The starting design is a nanobody (VHH) of 123 residues that finds no well-defined position on its target, a 1,4-alpha-glucan branching enzyme from Alphaproteobacteria, represented here by what may be a single domain. Every structure and outcome below is computed, with nothing measured in a laboratory.

The target sequence is: MSASKTTTDHDTIRKWAESRDGHPARVKGASNGGLLRIDFGKPEERLEEISWEDFFRIFDENKLAFLFQDRTAEGKVSRFFKFIDRD

The starting binder sequence is: DVQLVESGGGLVQPGGSLRLSCAASGRITDDYAMGWFRQAPGKEREFIGAILLGIDFTYYALSEYGRFTISRDNSKNTLYLQMNSLRPEDTAVYYCAASRQAYLTRARGYEYWGQGTLVTVSS

Here is the predicted structure of the unmutated complex.
């Protein structure tokens, strides 16, 4: 299994997402703290694109950290991520 | 739809061990996380840990200090929680949960829940 990483660094998250065709998004109409997504071009119900500025404001306000994978065990580029609580 | 049924709870003495099971049925794909939470009387549900199925990786809350181990039986869609060195403060209803949502450590990030199994640690 390829190693996962955790970060709170905004530039790391942005570069990871953008290099994978990911866009910052939120769930339309969802309650606070469950709102953020990265949209990789596959439509999901109720997503709206937001700026990275707004994304990271919400990310920091909710004390989130980003758990992510660069490559799968097969060596392919991974789009796997989760939000976790910041320490 | 996903259905989850916990079992294995009961009364155990301090210092003892207990293994909880969570039988999952329904369509669970590799983008799911399956996890354990607990809720002591008068408290919010507390995250224990979860397995990220797509990368077969287990993430634990720091507060468990290595006493708890999460595993699963890949062939049976069954999640386990091995609890060792149990203390009276571990008394709680233990819940199995599953979700495809992006949030791992917060109860609101989980879509499917079992009914819970009670663990009582008392002499």
């Amino acid at each position: 299994m390829s190693a996962s990483k955790t970060t709170t660094d905004h530039d790391t998250i942005r570069k990871w997402a953008e290099s994978r065709d990911g866009h910052p998004a939120r769930v339309k109409g969802a309650s606070n703290g469950g709102l953020l997504r990265i949209d990789f071009g596959k439509p999901e119900e109720r997503l709206e694109e937001i700026s990275w500025e707004d994304f990271f404001r919400i990310f920091d306000e909710n004390k989130l950290a980003f758990l992510f994978q660069d490559r799968t065990a097969e060596g392919k580029v991974s789009r796997f991520f989760k939000f976790i609580d910041r320490d | 739809d996903v259905q989850l049924v916990e079992s294995g709870g009961g009364l155990v003495q301090p210092g003892g061990s207990l293994r909880l099971s969570c039988a999952a049925s329904g369509r669970i794909t590799d983008d799911y996380a399956m996890g354990w939470f607990r809720q002591a009387p008068g408290k919010e549900r507390e995250f224990i840990g979860a397995i990220l199925l797509g990368i077969d990786f287990t993430y634990y809350a720091l507060s468990e200090y290595g006493r708890f181990t999460i595993s699963r039986d890949n062939s049976k869609n069954t999640l386990y929680l091995q609890m060792n060195s149990l203390r009276p403060e571990d008394t709680a209803v233990y819940y199995c949960a599953a979700s495809r949502q992006a949030y791992l450590t917060r109860a609101r990030g989980y879509e499917y829940w079992g009914q819970g199994t009670l663990v009582t640690v008392s002499s």

Residues are numbered sequentially along each chain, not by an antibody scheme.

The first step is D31R, in the binder's CDR1, and the modelled interface deteriorates. The change turns a negative charge into a positive one, but neither version is placed reliably enough for contacts to explain the result. D31 stays.

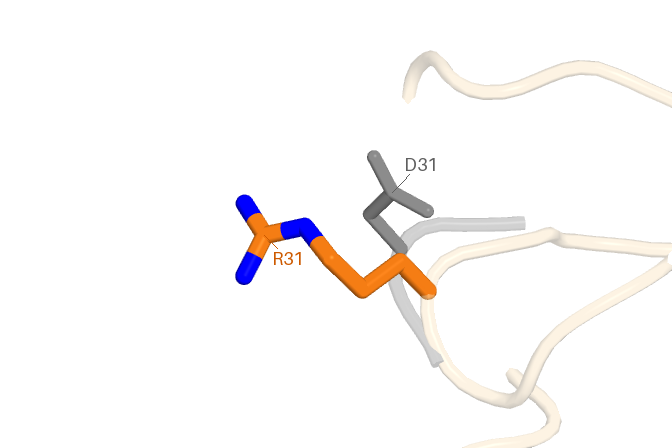
D31R, with the old binder laid onto the new pose and no target residue near enough to draw; close-ups show old side chains in gray, new ones in orange and target residues in blue. These views use one predicted model apiece and draw its polar contacts as dashes; only those that persist from model to model count as bonds in the text.

With Y59L, in CDR2, the modelled interface also deteriorates relative to the start. Leucine gives up tyrosine's ring and hydroxyl, although without a dependable pose the loss cannot be tied to any target residue.

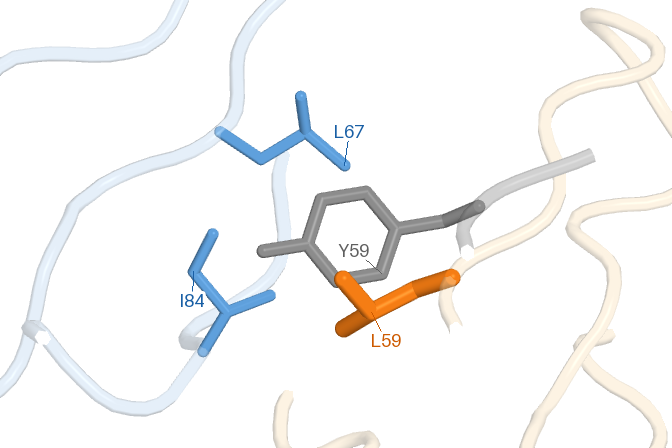
Y59L beside target residues L67 and I84.

I55Q, also in CDR2, improves the modelled interface. The binder now takes a defined position, with Q55 resting against F80, a target loop residue just before the strand running from F81 to D85. Glutamine may suit this spot because its methylenes can meet the ring while its amide stays in water. The change is carried forward.

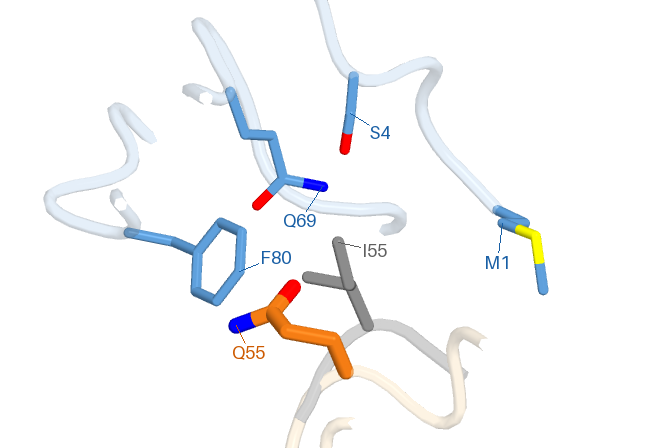
I55Q with target residues M1, S4, Q69 and F80.

Adding L52F in CDR2 leaves the modelled interface essentially unchanged. Leucine already lies against the target's F80 and K82. Phenylalanine keeps both and reaches L67, while the binder's F57 gains contacts with the target's S4 and F80. The extra contact brings no evident benefit, so L52 is retained.

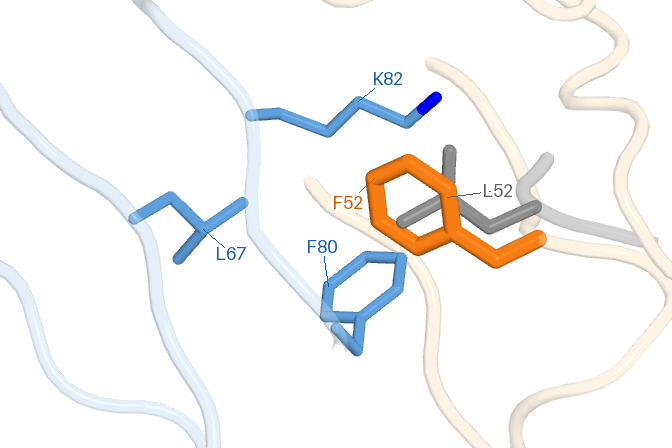
L52F among target residues L67, F80 and K82.

The next step, Y103H in CDR3, makes the modelled interface deteriorate. Tyrosine sits against the target's L35, L36, L64 and F83 and forms a hydrogen bond to the backbone of L36, whereas the histidine variant has no reliable placement. A smaller, more polar ring probably matches this hydrophobic patch less well.

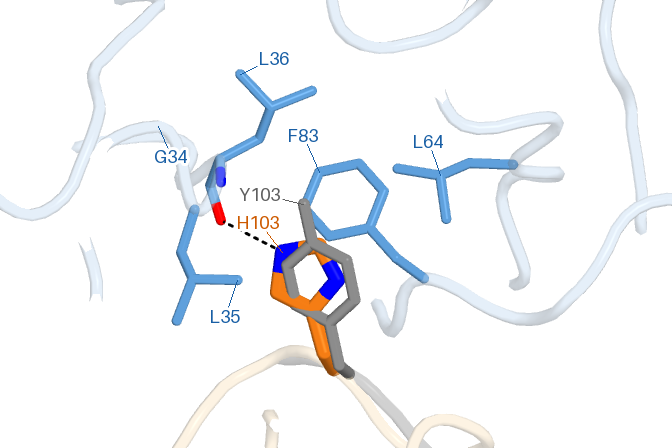
Y103H with target residues G34, L35, L36, L64 and F83.

Under Y59F the modelled interface again deteriorates. In the best design so far, Y59 leans on I84 of the target strand, and removing only its hydroxyl leaves the pose uncertain. Both replacements tried here lack that group, which suggests it matters, but the contacts show no hydrogen bond to explain why.

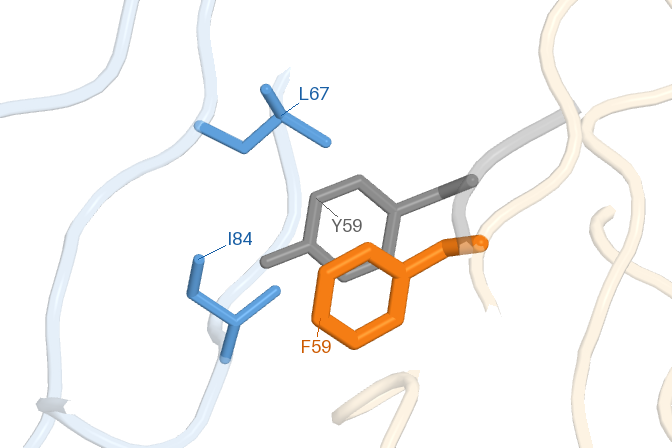
Y59F near target residues L67 and I84.

F57N/Q101Y/Y103H alters CDR2 and CDR3 together, and the modelled interface deteriorates. Beforehand, the binder's F57 only grazes the target's L67, Q101 makes a backbone hydrogen bond to the target's K82, and Y103 covers the hydrophobic patch. Afterwards the binder has no settled position. Y103H is unfavorable alone and may be enough to account for this, so the other changes cannot be judged.

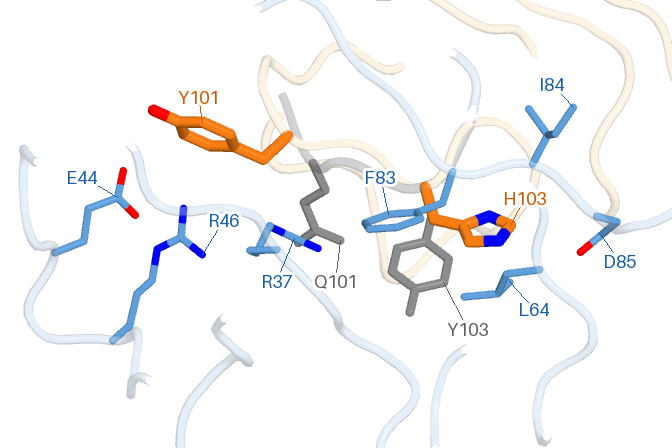
Y103H and Q101Y with target residues including R37, L64, F83 and I84.

The modelled interface likewise deteriorates with F57L/A102S/T105G. In CDR3, A102 nestles against the target's R37, F81 and F83, sharing a main-chain hydrogen bond with F83. The binder's T105 touches the target's I84 and forms hydrogen bonds with D85, including its backbone. Serine brings a hydroxyl into a largely aromatic setting, and glycine removes a side chain while loosening the loop. Either could explain why the pose becomes uncertain, and a contribution from F57L cannot be excluded.

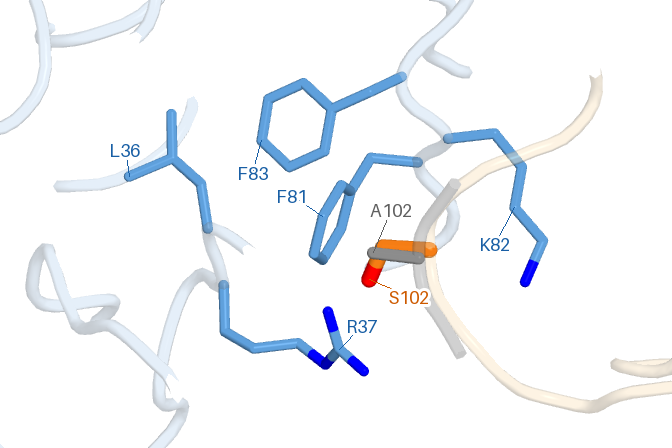
A102S with target residues L36, R37, F81, K82 and F83.

When G54K is made in CDR2, the modelled interface improves. Neither glycine nor lysine holds a lasting contact with the target, so the contacts do not explain the gain. One possibility is that replacing glycine restricts the loop's flexibility. K54 joins Q55 in the best design so far.

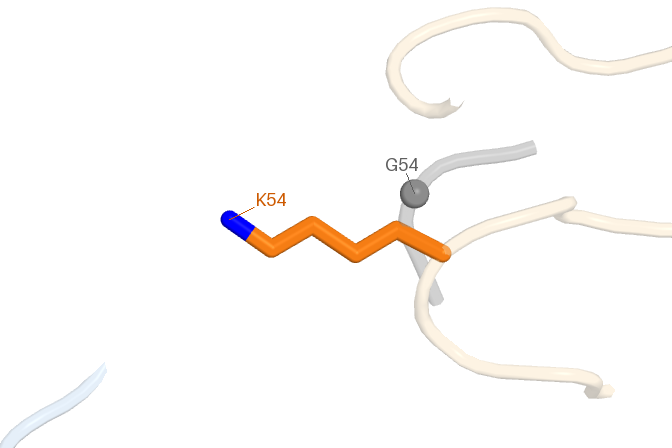
G54K, with no target residue close enough to be drawn.

On this background, Y103L causes the modelled interface to deteriorate sharply. Tyrosine here spans the target's G34, L35, L64 and F83 and still bonds to the backbone of L36. Leucine is hydrophobic but shorter, and its side chain cannot make that bond. With the rest of CDR3 as it stands, it appears insufficient to hold the binder in a defined position.

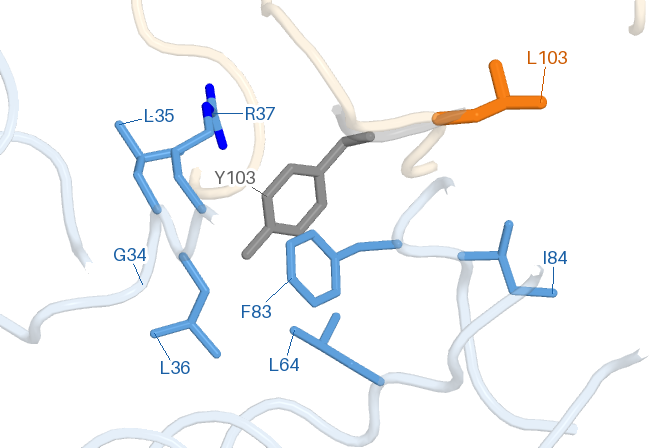
Y103L with target residues including G34, L35, L36, L64 and F83.

Q55I restores the starting residue, and the modelled interface deteriorates. Isoleucine keeps the contact with the target's F80 and adds one with Q69, and the binder's K54 now reaches F80 too. Glutamine is therefore preferred with either glycine or lysine at position 54, here despite touching less of the target. This fits a site that favors a polar tip or disfavors branching close to the backbone.

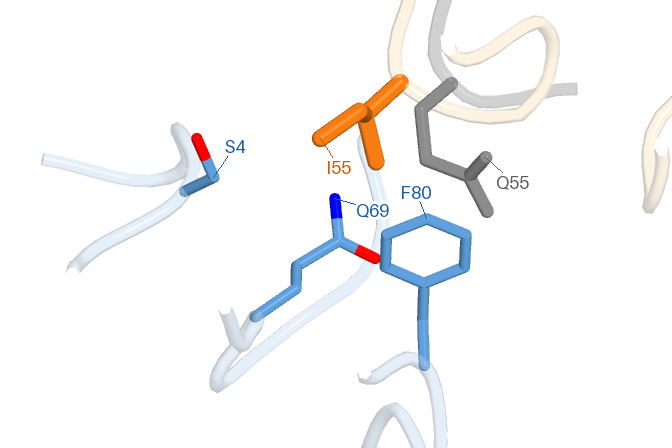
Q55I beside target residues S4, Q69 and F80.

A large deterioration of the modelled interface follows L52F/Q55I/Q101Y. The original residues all meet one stretch of the target: L52 touches F80 and K82, Q55 touches F80, and Q101 has its backbone bond to K82. The variant cannot be placed with confidence. Q55I probably contributes, and the added rings may crowd this stretch, although L52F alone is tolerated in an earlier design.

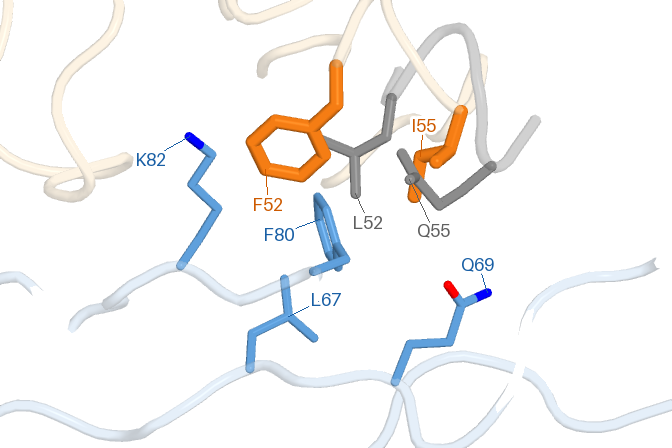
L52F and Q55I with target residues L67, Q69, F80 and K82.

With L52F/Q101E/T105G, the modelled interface deteriorates markedly as well. No dependable pose remains to preserve the old contacts with the target's F80, K82, I84 and D85. Losing the threonine that lies on I84 and bonds to the D85 backbone is a plausible cause, but its effect cannot be separated from those of the new charge at position 101 and the ring at 52.

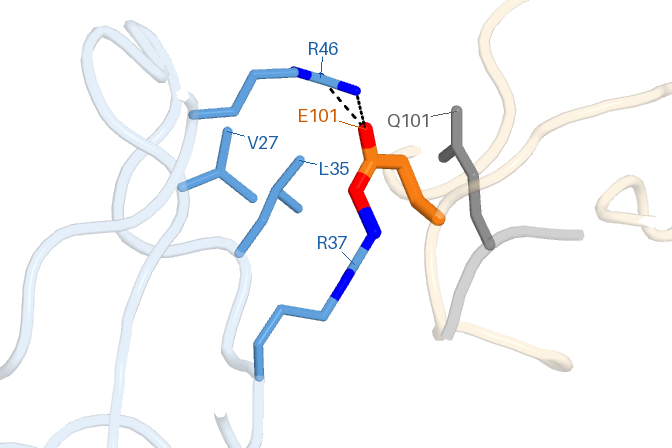
Q101E with target residues V27, L35, R37 and R46.

A102P is tried alone, and the modelled interface deteriorates steeply. Alanine fits against the target's R37, F81 and F83 and pairs with the F83 backbone, while the proline variant has no clear placement. Proline restricts backbone angles, which may be incompatible with the loop's shape when its neighbors include R100 and Y103.

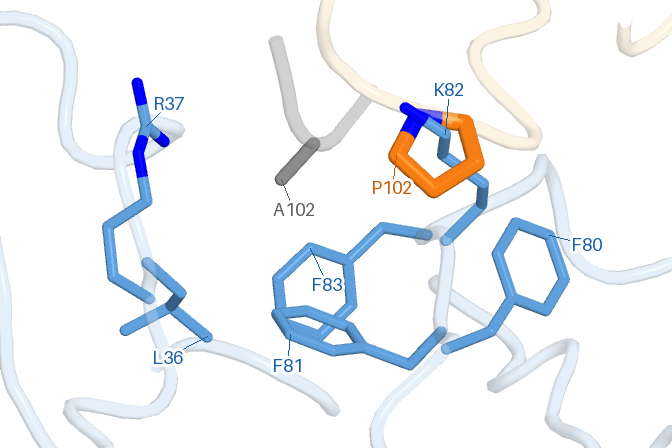
A102P, with the variant laid onto the earlier design's pose, near target residues including R37, F81 and F83.

R100D/A102P/Y103L changes three CDR3 residues at once, and the modelled interface improves greatly. P102 keeps alanine's contacts with the target's R37, F81 and F83, along with the main-chain bond to F83, presumably through its carbonyl, since proline has no amide hydrogen. L103 touches only F83, giving up tyrosine's wider contacts and its bond to L36. D100, like the arginine before it, merely brushes the target's K82.

Two of these changes are strongly unfavorable alone on the same background, so their effects clearly do not add. Aspartate may relieve repulsion near the positive K82, and the smaller leucine may fit a proline-stiffened loop better than tyrosine does. The contacts establish neither idea, and R100D is never tested alone, so the gain belongs to the combination. All three changes are kept.

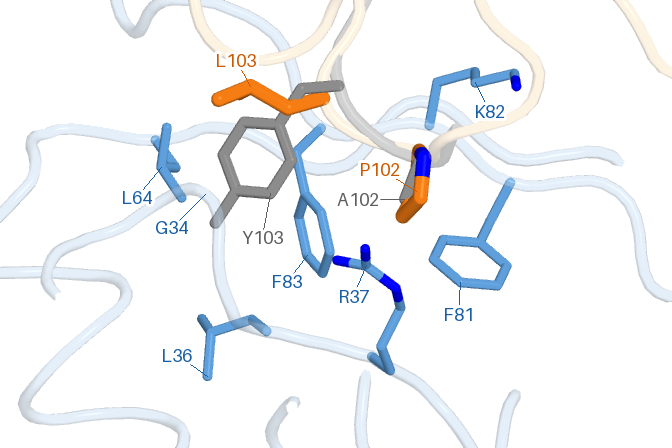
A102P and Y103L with target residues including L36, R37, F81, K82 and F83.

After T105P, the modelled interface deteriorates severely. Threonine rests on the target's I84 and forms hydrogen bonds to D85, including its backbone; with proline the binder loses its defined position. Proline has neither a hydroxyl nor a backbone amide hydrogen to donate, and it may also distort the loop. T105 stays.

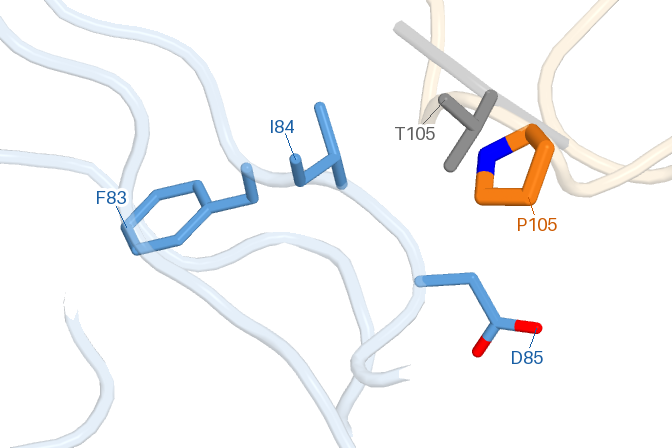
T105P beside target residues F83, I84 and D85.

The best design overall carries G54K/I55Q/R100D/A102P/Y103L. Its modelled interface is greatly improved over the start and is predicted with confidence. Its sequence is: DVQLVESGGGLVQPGGSLRLSCAASGRITDDYAMGWFRQAPGKEREFIGAILLKQDFTYYALSEYGRFTISRDNSKNTLYLQMNSLRPEDTAVYYCAASDQPLLTRARGYEYWGQGTLVTVSS

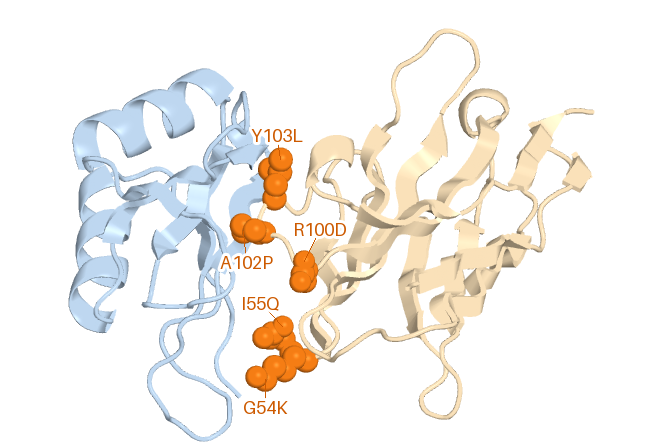
The whole final complex, with the target in pale blue, the binder in pale orange and the side chains that differ from the start as orange spheres.

Against this target, the predictions favor a binder whose CDR3 runs along the target strand from F81 to D85 and engages it through backbone hydrogen bonds. The binder's Q101 bonds to K82, while P102 and L104 pair with the main chain of F83. Nonpolar side chains accompany this pairing, with P102 against the target's R37, F81 and F83, L103 against F83, and L104 against K82 and I84. Polar groups follow along the loop: T105 combines contact with I84 and hydrogen bonds to D85, R106 forms a salt bridge with D85 and bonds to the backbone of the target's N62, and R108 touches and bonds to the target's N32. Binder positions 104, 106 and 108 are never varied, so their importance is inferred from contacts alone.

In CDR2, the predictions favor a hydrophobic residue at 52 against the target's F80 and K82, where leucine suffices, glutamine over isoleucine at 55 beside F80, and tyrosine at 59 against I84. Lysine is preferred to glycine at 54, even without a steady contact. They disfavor removing the hydroxyl of Y59, placing histidine at 103, or putting proline at 105, and glycine at 105 appears only in unfavorable combinations. Added contact is not in itself a sign of predicted improvement. Proline at 102 and leucine at 103 are each disfavored singly and are favored here only as a set with aspartate at 100, so this part of CDR3 is best designed as a unit.